Design review of a minibinder against a Streptomyces LuxR-type protein

The target is a Streptomyces protein containing a LuxR-type helix-turn-helix domain, a fold commonly used to recognise DNA. The sequence shown may be only part of the full protein. The site is a broad surface of helices, strands and loops, where nonpolar side chains lie among many arginines and lysines.

Target sequence: MSAAAEAGLRRILAVVDLLIDAVDEDTLVPALLPLLLGAVPGDSIIWSPRAGCADRPLTLPAGLLTQDIRDAFARESAGDSLVAHTTLGPGTPMRRSTLQTCGEFHALAAYADVYRPLHAEQQLAMSFPAGYAAGVPRKVCVAISRSGGDFSDDDVAAAALLRTRLSHVLNRLAPPTPPPSPVTRRESAVLALLARGLTNQQIARRLAISPRTVDKHLEHAYAKLQVGGRVEAANAWLTRERAAVRLAP

Starting binder, 90 residues: SDDDYGFYTKKDAKKLINALKKFLKDKGLTAEELLKMSDEELEDKFDEYDFDDEVMYLIYYADGLMATRVLLKYIIEKDNGKATLNFDDD

Folding the sequences together gives this model.
């Protein structure tokens, strides 16, 4: 076995060793990102929990996603076939170059506003189920980027091996008994304002919906949280929000 | 299988597609017009409409509004014969 092949295997094993002993996501993920970049070499990595309104992405290097980039991604990325793959497709490790020519990629609105500023000419992205956070089912999207040469077949294979282990560990670390139904993003928005002490009419004005719609969201949220009133709902929400992974700065 | 559509089953994706098409028809809007809206504007539009609870769940649940935006793009692309994903019944 060549020294390069052995070094590659050792970098994959470093990830696996970290995952074996993982006890909580908050300490795991920051330690995980540099090892993932070792196993699948790239210039940057973005770890994006995707579940309702709860979690913020973690990046290496830190601070990669400015507000302008986050806003542009929300507006413009639905037309990107790699985003469609990680959102509603299988989420298996996929290179941008497999789905798009360079010309097609550069023609995306998101290229000018998101990918060019990130120096993300080449990308390898995947998504996988990642249990529950604060009673809401979640997945994680991982994107590794390079400004230069493309990802190899070996890079894709390494990501595929790690994907199943990542999904397994995050499901193991998740609470074992989620609520009967997760709260929706709109229910979460209503609960967040309720927890700040706003009345239903104040919530309705803030969200530009009718008070009857606020009542409907609260009724469903109370049932999902298995609580009987506002004080219990606020407490249950704040407790679940604190249990969710909050990414370090 | 479940992995074909992320968190969504094929049945879930079709239900959301049908609900979005009905919404567009009822509001006299196009999918292109919705895709130009911010997340806040989309939420306001959807809150004006009486979706059933399961559809509201599908709209917001797995990826915020990104899955909904991907399906709006799919509606446009299918009409143009360019869709890369397939949610049709066989």

All structures and binding outcomes described here come from computation, and none from experiment.

In the starting model, the binder's N-terminal loop lies against the target's Pro90, Pro129 and Lys139. Its third and fourth helices bring acidic residues to the target's Arg185, Arg186 and His220, and its fifth helix runs along the target surface from Phe73 to Leu88. Each design is made from the running best and compared with it, beginning with the starting binder. Mutations always refer to the binder.

Design 1. Tyr61Asn replaces a loop tyrosine that only grazes the target's Ala51, Gly52, Val136 and Pro182. The mutation is predicted to be tolerated, with about the same ranking, and the running best is unchanged. The pose shifts and the asparagine brushes the target's Thr184. Binder Tyr5 gains packing against the target's Pro129 and Arg163, while binder Asp50 loses its salt bridge to the target's Lys216 and the fifth helix gives up some packing. The ring at position 61 seems dispensable, or else these gains and losses cancel.

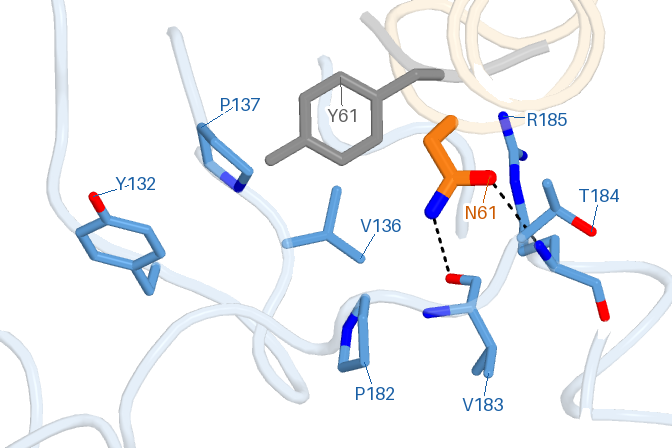
Tyr61Asn near the target's Val136, Pro182 and Thr184, with the old side chain in gray, the new one in orange and target residues in blue. In every panel, a dashed line is a polar contact in that particular model; the discussion ignores those that don't recur across predictions.

Design 2. Phe87Tyr adds a hydroxyl to a ring in the C-terminal loop that has no steady contact with the target. This design is a better predicted binder and becomes the running best, so Tyr87 is carried forward. In a shifted pose, the tyrosine rests against the target's Leu88. The binder loses a backbone hydrogen bond from Gly6 to the target's Gly89, along with the salt bridges from Asp47 and Asp50 to the target's Arg186 and Lys216. Covering the leucine appears to be worth more than those polar contacts, and tyrosine may suit a partly exposed position because its hydroxyl can face water.

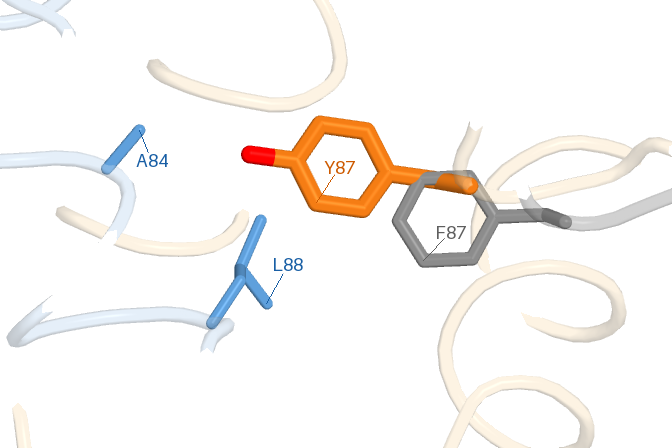
Phe87Tyr beside the target's Ala84 and Leu88.

Design 3. Phe7Leu alters an N-terminal loop residue whose ring lies against the target's Pro129, Pro137 and Lys139. The modelled interaction is about as strong as before, and Phe7 stays. Leucine keeps the contacts with Pro137 and Lys139 and trades Pro129 for Arg138. Proline rings and the hydrocarbon stems of basic side chains offer nonpolar surface, which an aliphatic residue can apparently cover about as well as an aromatic one.

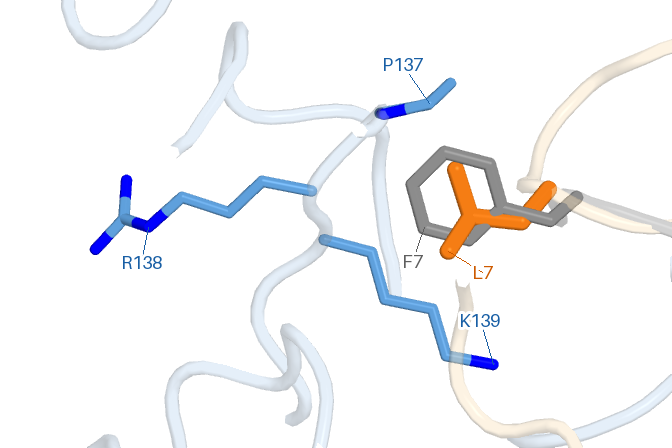
Phe7Leu with the target's Pro137, Arg138 and Lys139.

Design 4. Ala62Gly removes the methyl group from a loop residue in marginal contact with the target's Arg50, Ala51, Val136, Pro137 and Lys139. It is predicted to be severely damaging and is dropped. The model can no longer place the binder with confidence. Such light contacts hardly explain so large a loss, but glycine allows many more backbone conformations and may loosen the loop that presents the neighbouring Asp63 to the target.

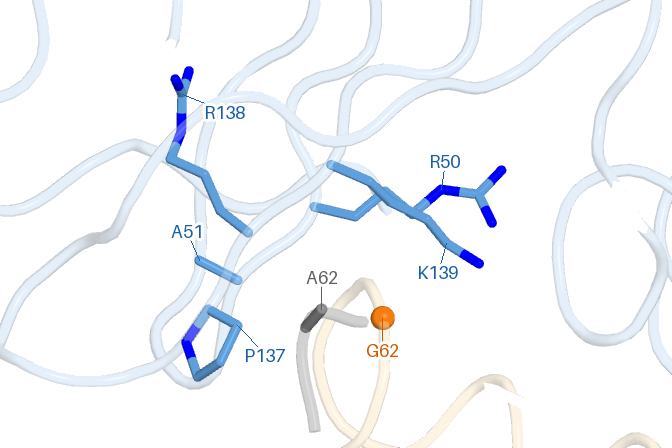
Ala62Gly near the target's Arg50, Ala51, Pro137 and Lys139.

Design 5. Met56Glu and Glu77Lys are made together. Met56, in the fourth helix, just reaches the target's Thr184, and Glu77, in the fifth, has no regular partner on the target. The pair is predicted to diminish binding, and neither is kept. The pose moves, Glu56 forms a salt bridge with the target's Arg186, and Lys77 stays out of contact. Binder Met66 also gains packing on the target's Ala78, and binder Tyr87 a hydrogen bond to the backbone of Leu88. These gains do not explain the decline, and the cost cannot be assigned to either mutation.

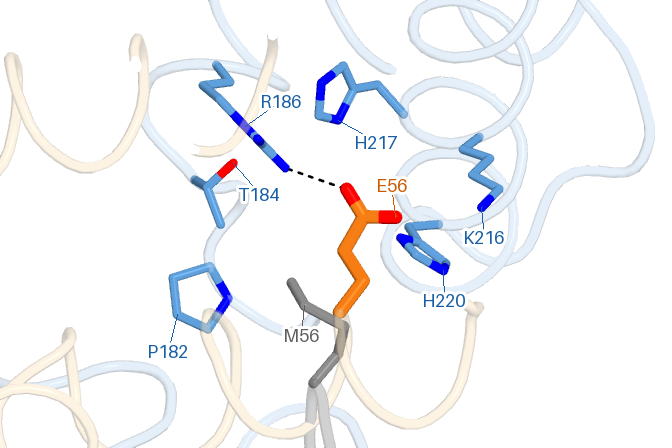
Met56Glu with the target's Thr184, Arg186 and Lys216.

Design 6. Leu71Val shortens a fifth-helix side chain that sits against the target's Leu88. The design ranks worse and is set aside. Valine still reaches Leu88, but the pose shifts, and binder Met66 and Ala67 lose their packing on the target's Val83 and Leu88. Binder Tyr60 and Leu85 pick up contacts, while binder Asp53 comes close to the like-charged Glu187 of the target. The shorter side chain, branched next to the backbone, probably seats this helix less well.

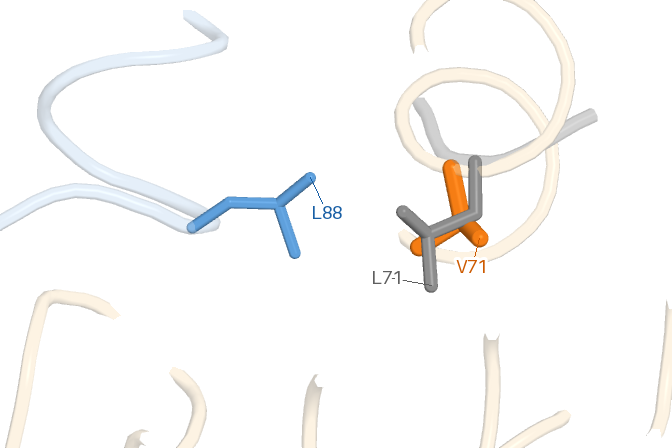
Leu71Val against the target's Leu88.

Design 7. Asp47Ser removes a negative charge from the third helix, at a position that now only skims the target's Arg186. The result is a poorer predicted binder, so Asp47 remains. The pose shifts and serine makes no lasting contact. Aspartate may help through longer-range attraction to this basic part of the target, even without a steady salt bridge.

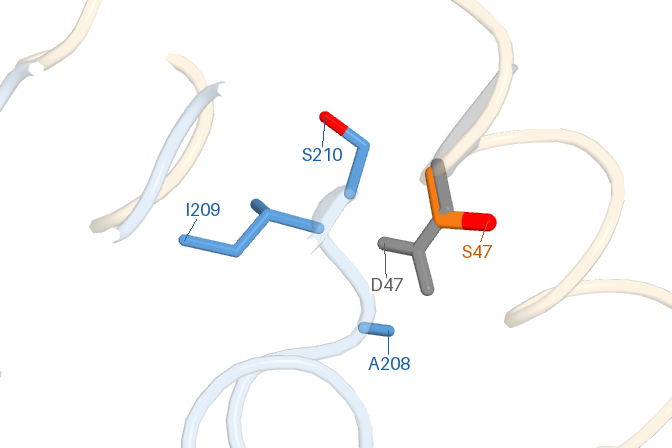
Asp47Ser near the target's Ala208, Ile209 and Ser210.

Design 8. Leu71Asn puts a polar amide of similar size in place of the leucine that meets the target's Leu88. The modelled interaction gets weaker, and the mutation is not kept. The binder takes a different pose, with Asn71 making no steady contact. A leucine side chain offers an amide no hydrogen-bond partner. Together with the valine result, this suggests that position 71 needs both nonpolar character and a suitable shape.

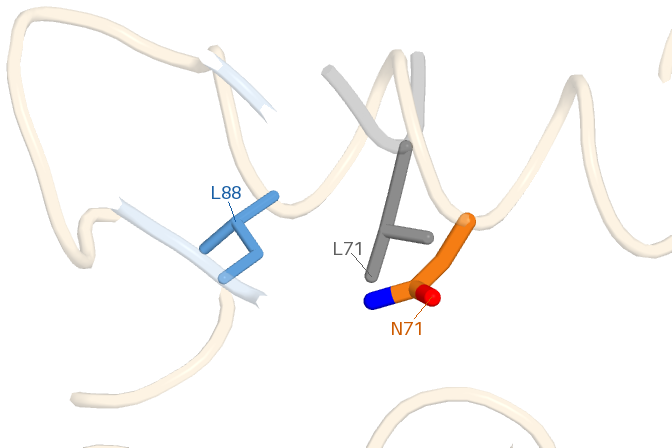
Leu71Asn and the target's Leu88.

Design 9. Phe7Glu and Leu71Phe change the residue lying on the target's Pro129, Pro137 and Lys139 and the one lying on its Leu88. The combination is predicted to be damaging and is discarded. Phe71 still contacts Leu88, but in the shifted pose Glu7 lies against the target's Gly89 and Pro90. Binder Tyr8 gains a backbone hydrogen bond to Leu88, binder Ala67 loses contact with it, and binder Asp63 loses its salt bridge to the target's Lys139. Either the charge at position 7 or the extra bulk at 71 could be responsible.

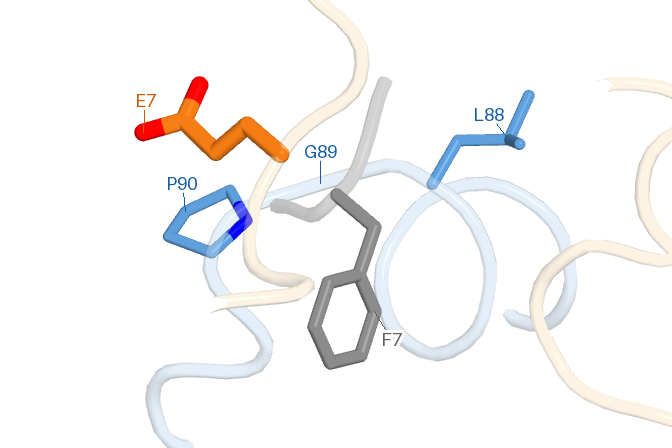
Phe7Glu with the target's Leu88, Gly89 and Pro90.

Design 10. Arg69Ser shortens a fifth-helix residue that makes only glancing contact with the target's Ala78. It ranks worse, and the running best keeps Arg69. The pose shifts, yet serine grazes Ala78 much as arginine did, so the contacts give no clear explanation. Arginine favors helix formation more than serine does, and its value may lie within the binder.

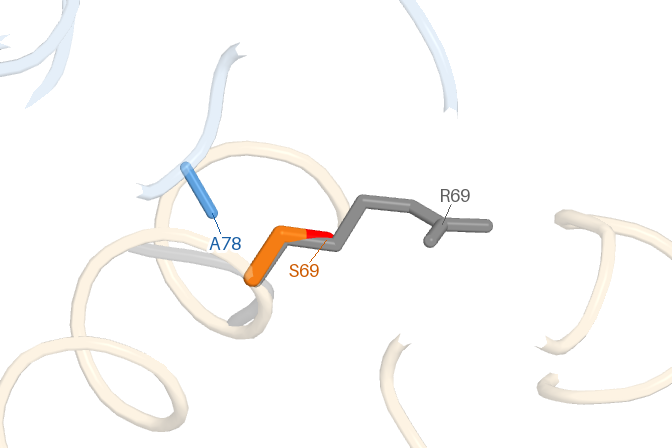
Arg69Ser beside the target's Ala78.

Design 11. Asp47Leu and Gly64Glu replace the aspartate at the edge of the target's Arg186 and a loop glycine with no steady target contact. Together they give a poorer predicted binder and are not carried forward. Leu47 leans on the target's Lys216, while Glu64 finds no partner. As the pose shifts, binder Tyr61 gains contacts with the target's Val136 and Pro137, and binder Met66 exchanges the target's Thr87 for Ser77. The salt bridge from binder Asp63 to the target's Lys139 is lost again. Removing the charge at 47 may hurt, as it seemed to with serine, but replacing the glycine could also strain the loop.

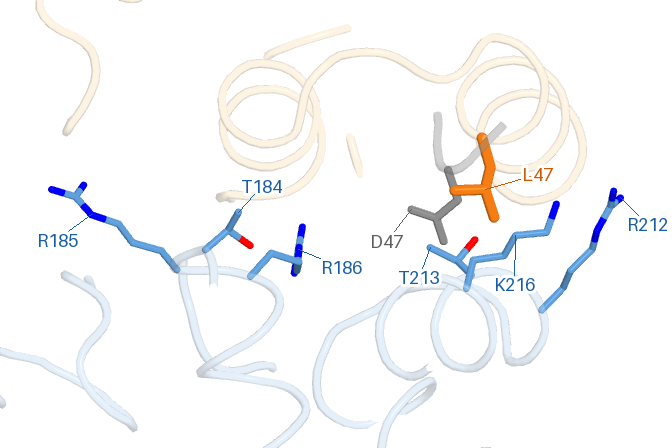
Asp47Leu among the target's Arg186, Arg212, Thr213 and Lys216.

Design 12. Val70Tyr enlarges a fifth-helix residue nestled against the target's Ala84, Thr87 and Leu88. This is predicted to diminish binding sharply, and Val70 stays. No reliable pose emerges. Valine probably fills a shallow space between the two helices, where a tyrosine ring would push them apart.

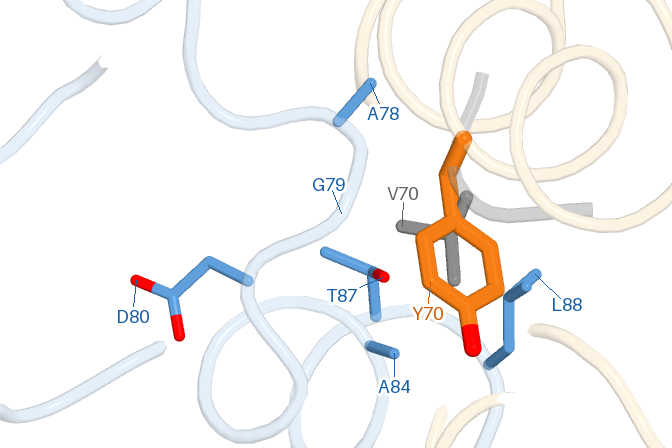
Val70Tyr with the target's Ala84, Thr87 and Leu88.

Design 13. Arg69Val places a small nonpolar residue where arginine brushes the target's Ala78. The design ranks far worse and is dropped. Its placement on the target is too uncertain to read contacts from. Serine and valine differ in polarity, but both lack arginine's length and charge and are less favorable in a helix. Arg69 may therefore support the fifth helix, although the interface contacts cannot confirm this.

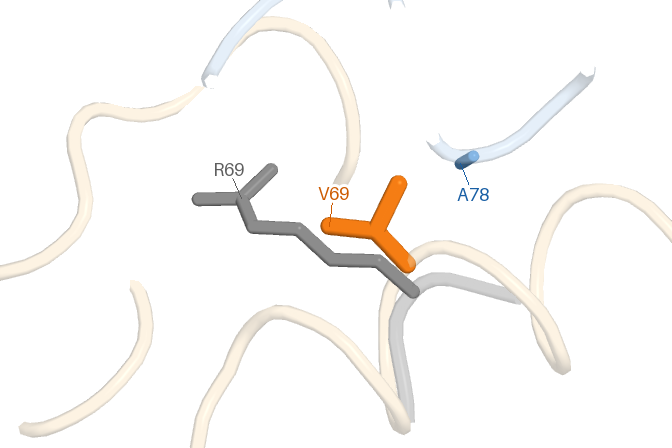
Arg69Val near the target's Ala78.

Design 14. Ala13Ile enlarges a first-helix residue that has no consistent contact with the target. The mutation is predicted to be advantageous, and this design, carrying Ile13 and Tyr87, becomes the running best. With a shift in pose, isoleucine reaches the target's Leu88 while binder Ala67 loses contact with it. The longer nonpolar side chain probably helps enclose the leucine from another direction, echoing the gain seen with Tyr87.

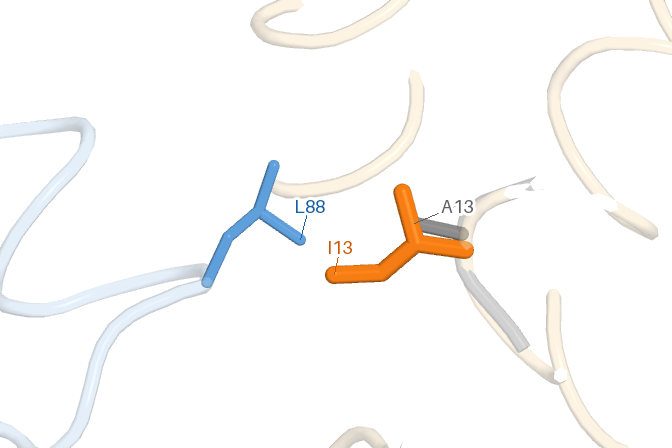
Ala13Ile beside the target's Leu88.

Design 15. Tyr61Ile and Arg69Ile are combined. In the running best, Tyr61 lies against the target's Pro137, and Arg69 lightly touches its Ala74 and Ala78. The modelled interaction gets much weaker, and both mutations are discarded. The model finds no dependable binding arrangement. Position 69 is the likelier cause, because isoleucine branches next to the backbone as valine does, but a contribution from Ile61 cannot be excluded.

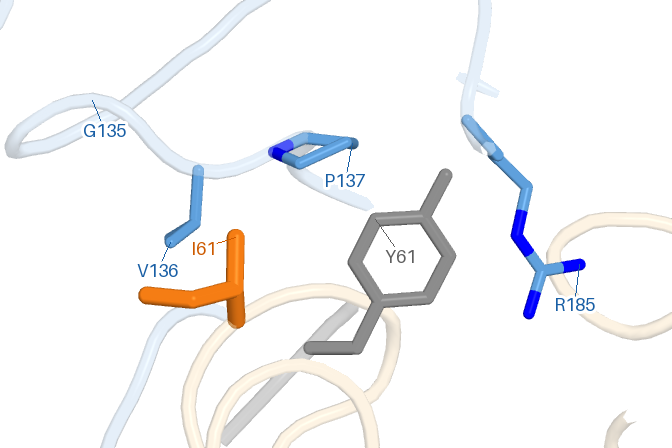
Tyr61Ile near the target's Val136, Pro137 and Arg185.

Design 16. Phe7Glu and Thr9Asp add negative charge to the N-terminal loop. Phe7 covers the target's Pro129, Pro137 and Lys139, whereas Thr9 has no steady contact. The pair ranks worse and is not kept. The pose shifts, and neither acidic residue engages the target, despite the lysine nearby. Both designs containing Glu7 fall behind while Leu7 is tolerated, which points to a need for nonpolar packing here, though Glu7 is never tested alone.

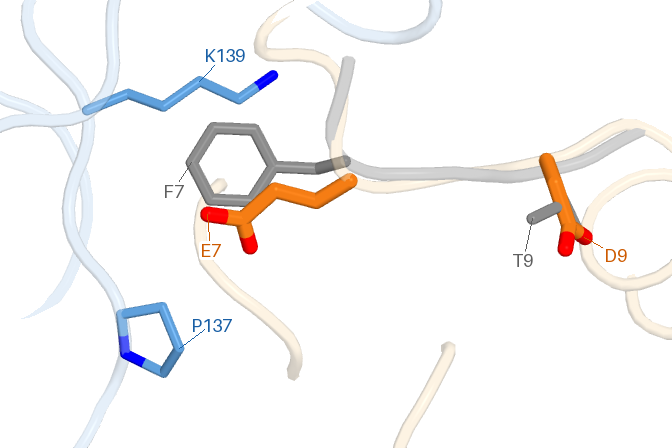
Phe7Glu and Thr9Asp with the target's Pro137 and Lys139.

Design 17. Tyr61Asn and Thr84Lys replace the tyrosine resting on the target's Pro137 and a C-terminal loop threonine that has no regular target contact. The pair is predicted to boost binding, and both mutations join the new running best. Lys84 forms a salt bridge with the target's Glu104, Asn61 only grazes its Gly52 and Pro137, and binder Tyr5 gains packing on its Thr164. Since Tyr61Asn alone was neutral, the new charge pair is the likelier source of the gain. That earlier test used a different background, however, and Lys84 is not isolated.

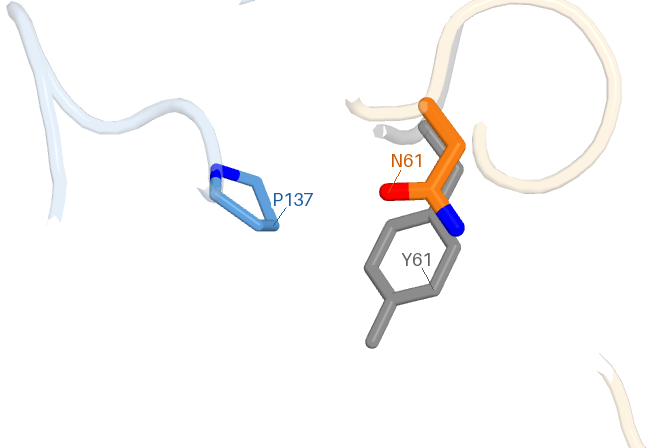
Tyr61Asn beside the target's Pro137.

Design 18. Asp63Val replaces a loop aspartate that forms salt bridges with the target's Arg50 and Lys139 and also sits against its Thr87. The design is a far poorer predicted binder, and the running best stands. Valine loses those salt bridges and only brushes the target's Leu88. Binder Tyr5 loses packing on the target's Phe128 and Thr164, and binder Phe7 on its Pro129. New contacts from binder Tyr8, Met66 and Ala67 do not compensate. The carboxylate probably anchors this loop between the basic side chains and helps keep the N-terminal loop in place.

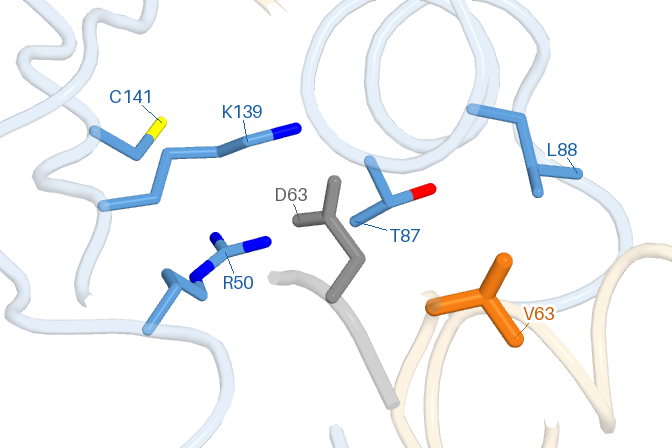
Asp63Val with the target's Arg50, Thr87, Leu88 and Lys139.

The best design overall is design 17, which carries Ala13Ile, Tyr61Asn, Thr84Lys and Phe87Tyr. It ranks far better than the starting binder, and its interface is predicted with confidence.

Final binder: SDDDYGFYTKKDIKKLINALKKFLKDKGLTAEELLKMSDEELEDKFDEYDFDDEVMYLIYNADGLMATRVLLKYIIEKDNGKAKLNYDDD

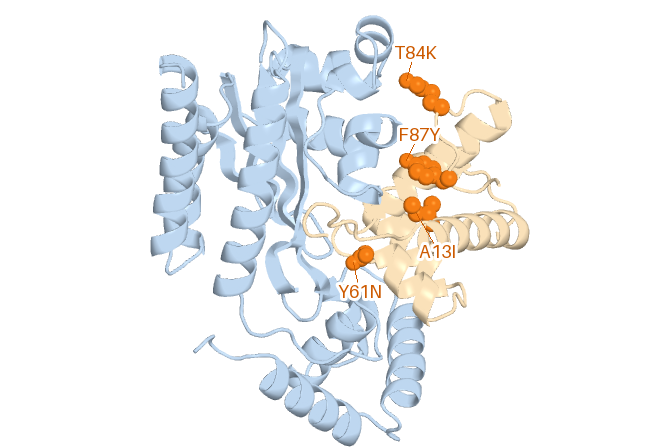
The whole final complex, with the target in pale blue, the binder in pale orange and the side chains that differ from the start as orange spheres.

The predictions favor a binder that surrounds the target's Leu88 with nonpolar surface. Binder Tyr8, Ile13, Val70, Leu71 and Tyr87 all contribute, with Met66 on the target's adjacent Val83 and Thr87. Fit matters, so the preferred choices are a compact valine at 70, leucine at 71, and side chains long enough to reach the target at 13 and 87. Around the target's Pro137 and Lys139, either phenylalanine or leucine serves at binder position 7, while binder Tyr5 covers the neighbouring surface from Phe128 to Ser167.

The models also favor well-placed charges. Binder Asp63, between the target's Arg50 and Lys139, has the strongest support. Asp47 is worth keeping, and in the final model it joins binder Glu43 at the target's Arg185 and Arg186 patch, with binder Asp53 paired to the target's Lys224. Binder Lys84 opposite the target's Glu104 is probably helpful, and position 61 accepts tyrosine or asparagine.

The predictions argue against a large ring at binder position 70, a shorter or polar residue at 71, loss of the acid at 63 or 47, and probably an acid at 7. They also favor keeping Ala62 and Arg69, whose replacement is costly in the models even though their side chains make little contact with the target.